Substitutions in a minibinder against a Bacillales putative transcriptional regulator

The surface we are looking at belongs to a putative transcriptional regulator from Bacillales. The binder covers a helical patch of leucine, phenylalanine and proline side chains, bordered by charged residues and polar loops.

Here is the target sequence: MKKEKRWILIELRKNMSMSQKDVVTTLREDFGIKITDSYYGMIEQGVRNPSLKLALSIAKIFNSNPEEIFFKQKYNKTLCGREVI

And here is the starting binder, 94 residues long: QSLEEEQFSFMIRALGRELDIDLSKASSKKGLKKVVKKILKAAKKNDSEKVNIAKLMIAYDDPDKPGEPPSPNSPEAKARIDKVFDKMLKSIDQ

Modelled complex:
């Protein structure tokens, strides 16, 4: 039951065609936040947790809800699970 | 400043959800202050994984030093969390 990677974060980054380095650069230039590529990678892998400021800034890059990115969401039977599945 | 207010809103929503605290009464300054104090009190008593993640995110104050964030229950983390909550309570009065 490996559910510790932040898959939503990884998918959001890839959907914007951004490398991890691109995210780190944007954090520095647009948000004044200095972290390493390695540290950002550890956040994606679930090994490290960001500060509130860092979490919110990452969510702004991806125009997304920081609660859904950084807090484990309840498993739901998606669209079809709402019926009888 | 604006980012700071968003940080406080994020903290309230995340912790309120995990602590099952009703946020509907937070429409007034007085109500919001009561909710924030309730969240802090409840968070101090809760050792669940998700609440501890939120505590770490609040207590972590140096994103440029990866690798060794404070323990969520260390005296240093508790002091930092108290400081953040005090700052938020002060900002509500503005």
């Amino acid at each position: 039951m490996k559910k510790e990677k932040r898959w939503i974060l990884i998918e959001l980054r890839k959907n914007m065609s951004m490398s991890q380095k691109d995210v780190v650069t944007t954090l520095r230039e647009d948000f004044g936040i200095k972290i390493t590529d390695s540290y950002y990678g550890m956040i994606e892998q679930g090994v490290r947790n960001p500060s509130l400021k860092l979490a919110l800034s990452i969510a702004k890059i991806f125009n997304s809800n920081p609660e859904e990115i950084f807090f484990k969401q309840k498993y739901n039977k998606t669209l079809c699970g709402r019926e009888v599945i | 400043q604006s980012l700071e207010e968003e940080q406080f809103s994020f903290m309230i929503r995340a912790l309120g959800r995990e602590l099952d605290i009703d946020l509907s009464k937070a429409s007034s300054k007085k109500g919001l202050k009561k909710v924030v104090k309730k969240i802090l009190k409840a968070a101090k008593k809760n050792d669940s994984e998700k609440v501890n993640i939120a505590k770490l995110m609040i207590a972590y104050d140096d994103p440029d030093k990866p690798g060794e964030p404070p323990s969520p229950n260390s005296p240093e983390a508790k002091a930092r969390i108290d400081k953040v909550f005090d700052k938020m309570l002060k900002s509500i009065d503005q």

The binder meets this patch with its first helix, its third helix and a loop. All the structures and outcomes you will see are computed rather than measured. Each variant changes the working design, meaning the best binder so far. Substitutions are always in the binder, and the partners they contact are always in the target.

We begin with tyrosine 60 to glutamine, in the loop, where the tyrosine only grazes the target's Tyr39 and Ser51. The variant is expected to surpass the starting design in binding, so it becomes the working design. The glutamine rests against Ser51, and perhaps a slimmer polar side chain settles more easily on this polar edge.

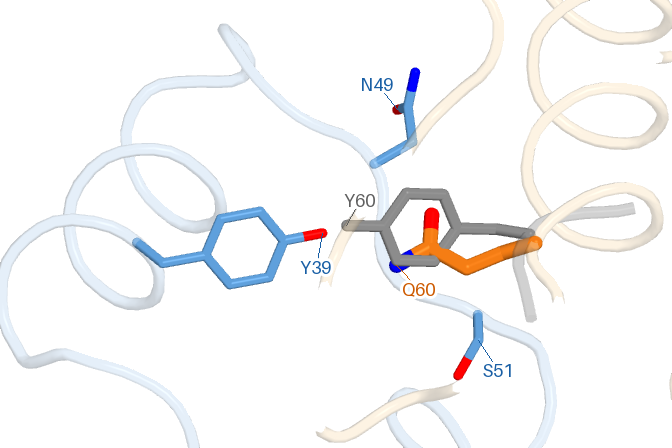
Tyrosine 60 to glutamine, with the old side chain in gray, the new in orange, and target Tyr39, Asn49 and Ser51 in blue. Each close-up shows one of several predicted models, with close polar atoms joined by dashes; the text goes by what most predictions agree on, which may be fewer bonds.

Next is leucine 56 to serine, in the third helix, where the leucine hardly reaches target Asn49. The substitution greatly boosts predicted affinity and is kept. Serine sits against Asn49 and hydrogen bonds to it, which suggests that a small hydroxyl suits this amide better than a hydrocarbon does.

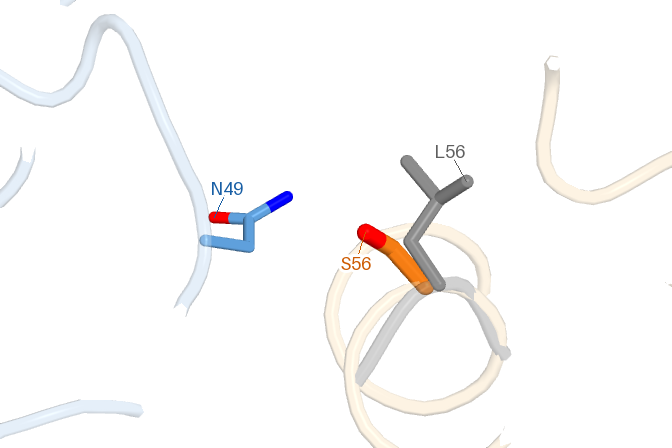
Leucine 56 to serine, beside target Asn49.

Now take arginine 13 to lysine with isoleucine 53 to threonine. The arginine, in the first helix, forms a salt bridge with target Glu67, while the isoleucine, in the third, lies against Asn49 and Phe71. Applied to the working design, the pair is predicted to disfavor binding and is dropped. Lysine touches Glu67 without the bridge, and threonine keeps Phe71 but loses Asn49. Either loss could be responsible.

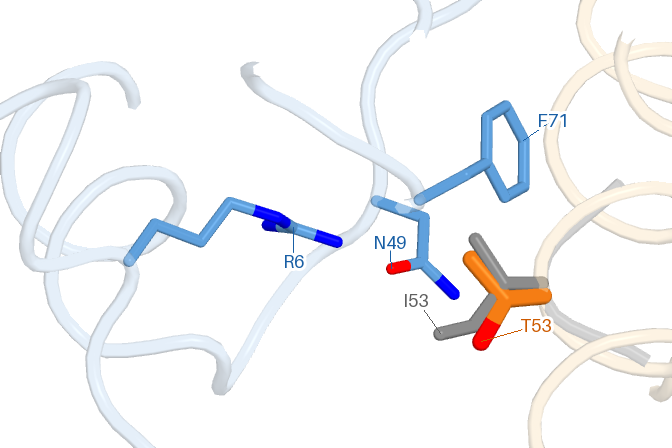
Isoleucine 53 to threonine, with target Arg6, Asn49 and Phe71.

Leucine 3 to methionine and alanine 14 to valine change first-helix residues that touch target Lys53 and Phe71, respectively. Predicted binding moves upward, and both are carried forward. Methionine shifts onto Leu56, while valine stays on Phe71. Better hydrophobic packing is plausible, but we cannot credit either alone.

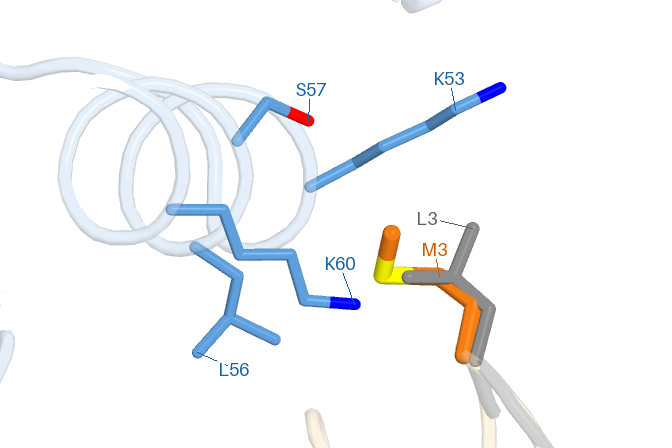
Leucine 3 to methionine, with target Lys53, Leu56, Ser57 and Lys60.

Isoleucine 53 to tyrosine revisits the contact with target Asn49 and Phe71. This variant is expected to fall short of the working design in binding, so isoleucine stays. Tyrosine keeps both partners, adds Phe70, and hydrogen bonds to Arg6 and the Phe70 backbone. However, binder Lys50 loses its hold on Phe71, and binder Pro66 leaves Tyr39. Accommodating the ring may disturb the surrounding fit.

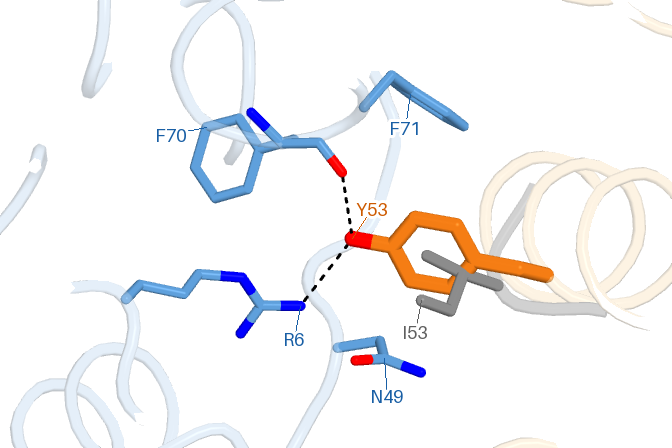
Isoleucine 53 to tyrosine, with target Arg6, Asn49, Phe70 and Phe71.

Also in the third helix, consider lysine 50 to proline with isoleucine 58 to leucine. The lysine touches target Phe71 and hydrogen bonds to its backbone, and the isoleucine meets Leu52. Together the substitutions boost modelled affinity, and both are kept. The new residues only brush those partners, but binder Met11 gains Phe71 and binder Met57 gains Phe70, so the benefit may be indirect.

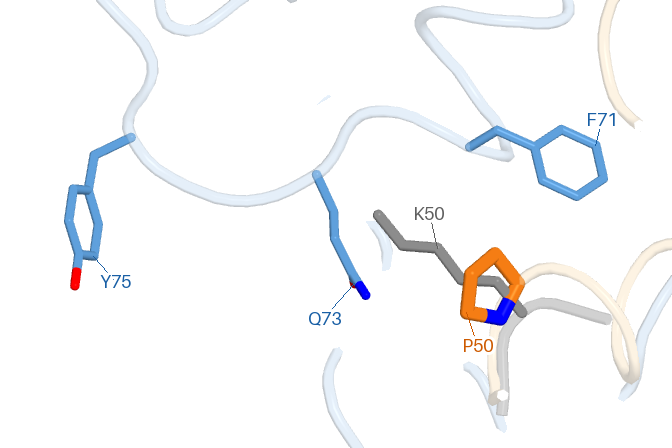
Lysine 50 to proline, with target Phe71, Gln73 and Tyr75.

Back in the first helix, we have phenylalanine 10 to serine with arginine 13 to alanine. The ring nestles among target Leu52, Leu56, Pro66, Glu67 and Phe71, and the arginine pairs with Glu67. The combination is computed to disfavor binding strongly and is set aside. Serine just skims Pro66 and Glu67, and alanine cannot form the salt bridge. Lost packing and lost charge pairing may both contribute.

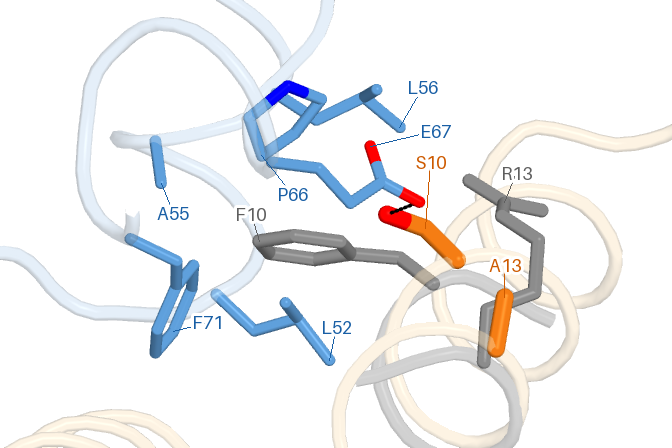
Phenylalanine 10 to serine and arginine 13 to alanine, with target Leu52, Leu56, Pro66, Glu67 and Phe71.

Glutamine 7 to aspartate changes a first-helix residue lying across target Leu52, Lys53 and Leu56. The direction for predicted binding is downward, and glutamine stays. Aspartate keeps the leucines but loses Lys53 despite their opposite charges. It may be too short, and its charge may sit poorly beside leucines.

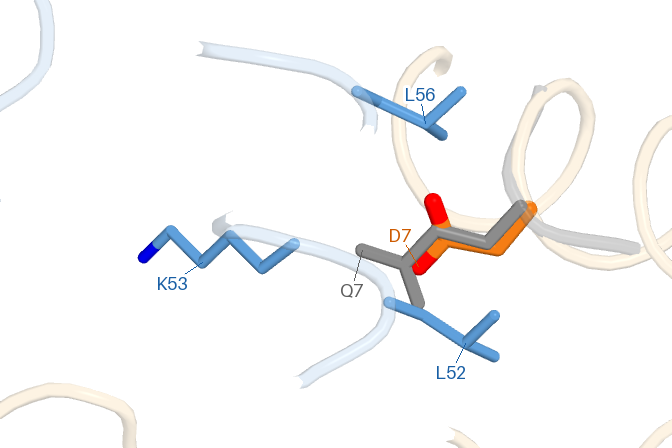
Glutamine 7 to aspartate, with target Leu52, Lys53 and Leu56.

Methionine 57 to threonine replaces a third-helix side chain that touches target Pro50, Leu52, Ala55, Phe70 and Phe71. Binding is expected to fall far short of the working design's, so methionine remains. Threonine hydrogen bonds to the Pro50 backbone and touches Ser51, Leu52 and Phe71, but misses Ala55 and Phe70. Binder Met3 and Met11 also lose contacts. The hydrogen bond apparently cannot replace methionine's hydrophobic reach.

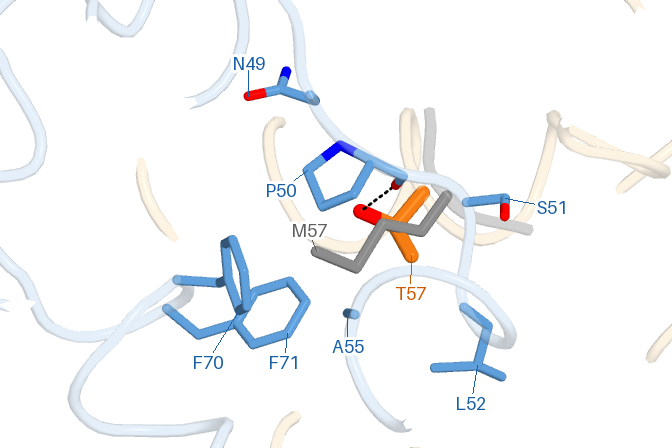
Methionine 57 to threonine, with target Pro50, Ser51, Leu52, Ala55, Phe70 and Phe71.

Glutamine 7 to isoleucine returns us to target Leu52, Lys53 and Leu56. The substitution compromises predicted affinity and is dropped. Isoleucine keeps the same partners, while binder Leu58 gains Leu52 and binder Met57 loses Phe70. Branching next to the backbone may shift the packing, though the contacts give no clear answer.

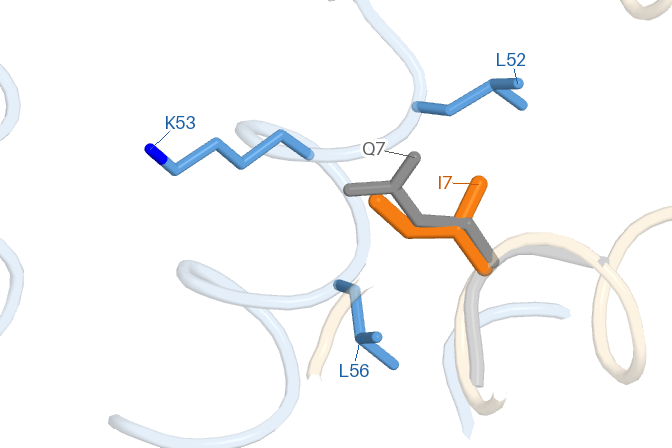
Glutamine 7 to isoleucine, with target Leu52, Lys53 and Leu56.

Now combine phenylalanine 10 to glutamate with glutamine 60 to tyrosine. The phenylalanine occupies the hydrophobic patch, and the glutamine by now hydrogen bonds to target Tyr39 and the backbone of Asn49 and Pro50. This pair is predicted to disfavor binding heavily and is not kept. Tyrosine preserves those bonds except the one to Pro50. Glutamate touches Pro66 and bonds to the Glu67 backbone, but loses Leu52, Leu56 and Phe71. That loss and repulsion from Glu67 probably hurt, although the tyrosine may contribute.

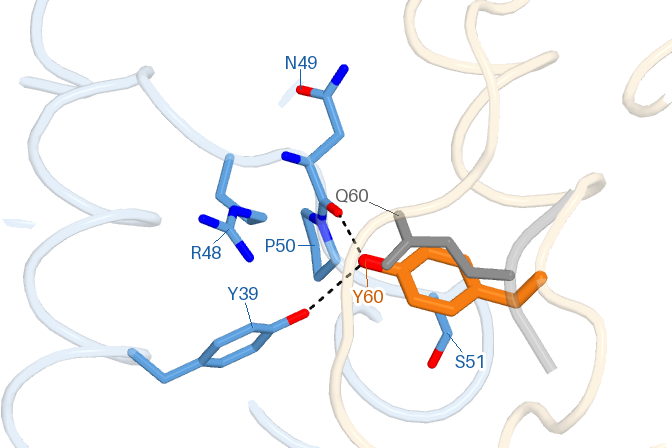
Glutamine 60 to tyrosine, with target Tyr39, Arg48, Asn49, Pro50 and Ser51.

Proline 50 to isoleucine comes with glutamate 68 to tryptophan, in the loop. The old residues scarcely meet target Phe71 and Arg48, respectively. Computed binding heads downward, and neither substitution is retained. Both larger side chains now press against those partners, so the contacts do not explain the decline.

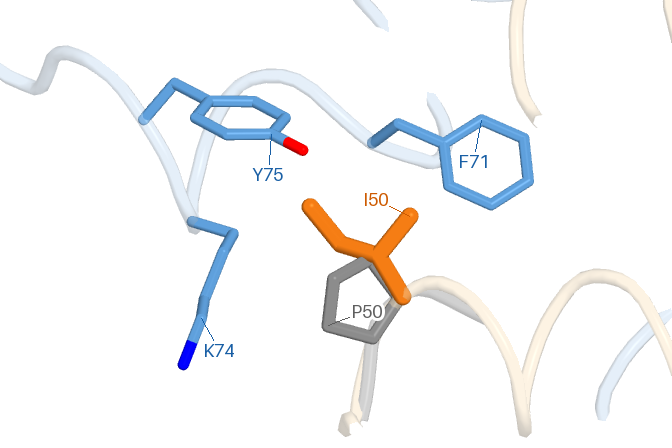
Proline 50 to isoleucine, with target Phe71, Lys74 and Tyr75.

Proline 63 to threonine changes a loop residue resting on target Leu54. The variant is expected to bind about as well as the working design, which stays unchanged. Threonine finds no lasting partner, suggesting that the Leu54 contact contributes little.

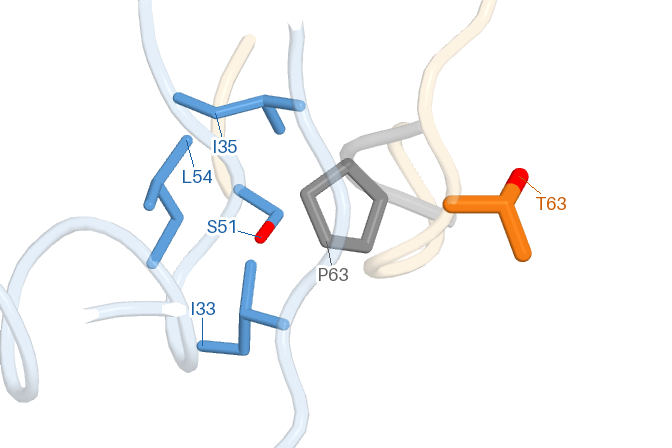
Proline 63 to threonine, with target Ile33, Ile35, Ser51 and Leu54.

Take methionine 3 to asparagine with phenylalanine 10 to aspartate. Both old residues touch target Leu56, and the ring extends across the patch to Phe71. The substitutions severely compromise predicted affinity and are discarded. Asparagine has no stable contact, and aspartate only grazes Leu56. Binder Glu6 and Arg13 lose their salt bridges, though binder Arg17 gains one with Glu67. The short polar side chains probably leave the patch poorly covered.

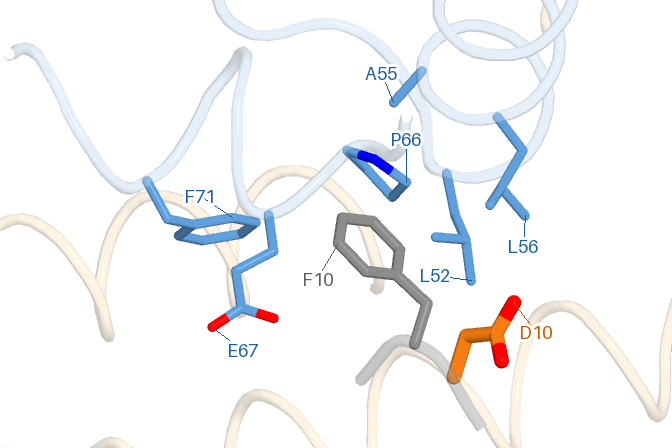
Phenylalanine 10 to aspartate, with target Leu52, Leu56, Pro66, Glu67 and Phe71.

Glutamine 7 to methionine again alters the residue spanning target Leu52, Lys53 and Leu56. Applied to the working design, it is predicted to be roughly neutral for binding, and glutamine stays. Methionine keeps the same partners. Alongside aspartate and isoleucine, this suggests that length and flexibility matter more here than polarity.

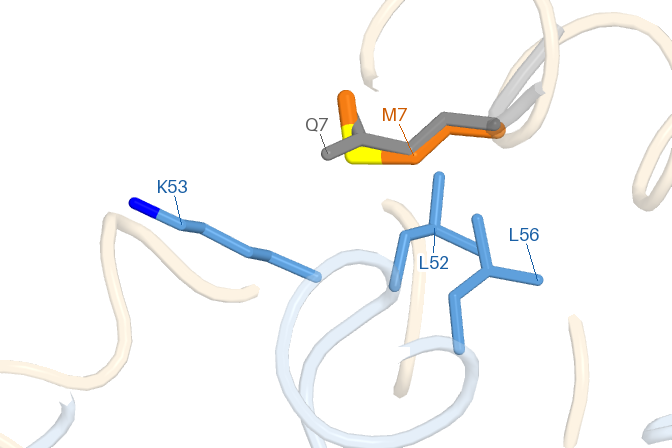
Glutamine 7 to methionine, with target Leu52, Lys53 and Leu56.

Phenylalanine 10 to valine comes with glutamate 18 to isoleucine, also in the first helix. The ring spans the hydrophobic patch, while the glutamate only brushes target Phe71. Predicted binding moves sharply downward, and the pair is dropped. Valine retains only Pro66, isoleucine still hardly reaches Phe71, and binder Met11 loses Phe71. Hydrophobic character without the ring's size seems insufficient, though the two effects are not separated.

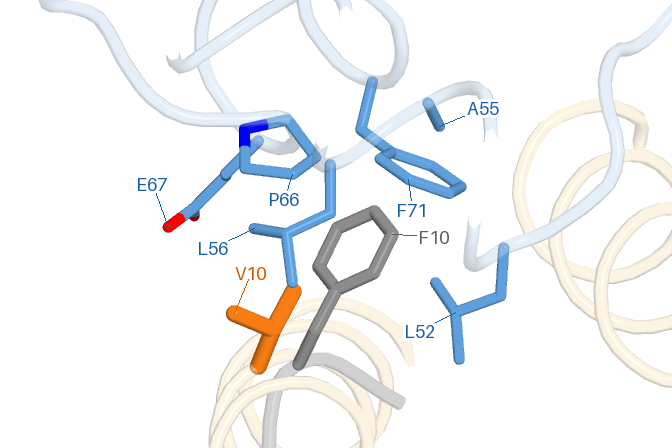
Phenylalanine 10 to valine, with target Leu52, Leu56, Pro66, Glu67 and Phe71.

The best design overall therefore carries Met3, Val14, Pro50, Ser56, Leu58 and Gln60, and is predicted to bind far better than the start.

Here is its sequence: QSMEEEQFSFMIRVLGRELDIDLSKASSKKGLKKVVKKILKAAKKNDSEPVNIAKSMLAQDDPDKPGEPPSPNSPEAKARIDKVFDKMLKSIDQ

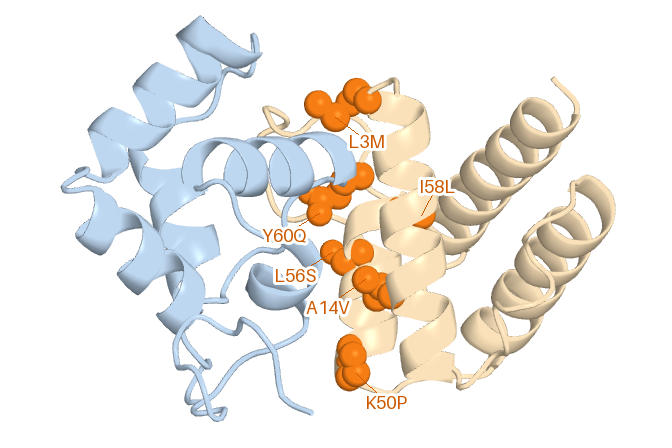
The whole final complex, with the target in pale blue, the binder in pale orange, and side chains that differ from the start as orange spheres.

So what does this target want? The predictions favor a hydrophobic center, with binder Phe10 and Met57 reaching across target Leu52 and Phe71, supported by binder Met3, Met11, Val14 and Ile53. The case for a long methionine at position 57 comes from a single substitution. The case for a large ring at position 10 comes from paired substitutions, but they all agree.

Around that center, the predictions favor a small hydroxyl at binder position 56 facing target Asn49, glutamine at 60 along the target's polar loop, and a long, flexible side chain at 7. They are also consistent with keeping the salt bridges from binder Glu6 to target Lys60 and from binder Arg13 to target Glu67.

They argue against small or acidic residues at binder position 10, threonine at 57, tyrosine at 53, and aspartate or isoleucine at 7. They also caution against adding bulk merely to gain contacts, since a side chain can touch more of this target and still lower predicted affinity.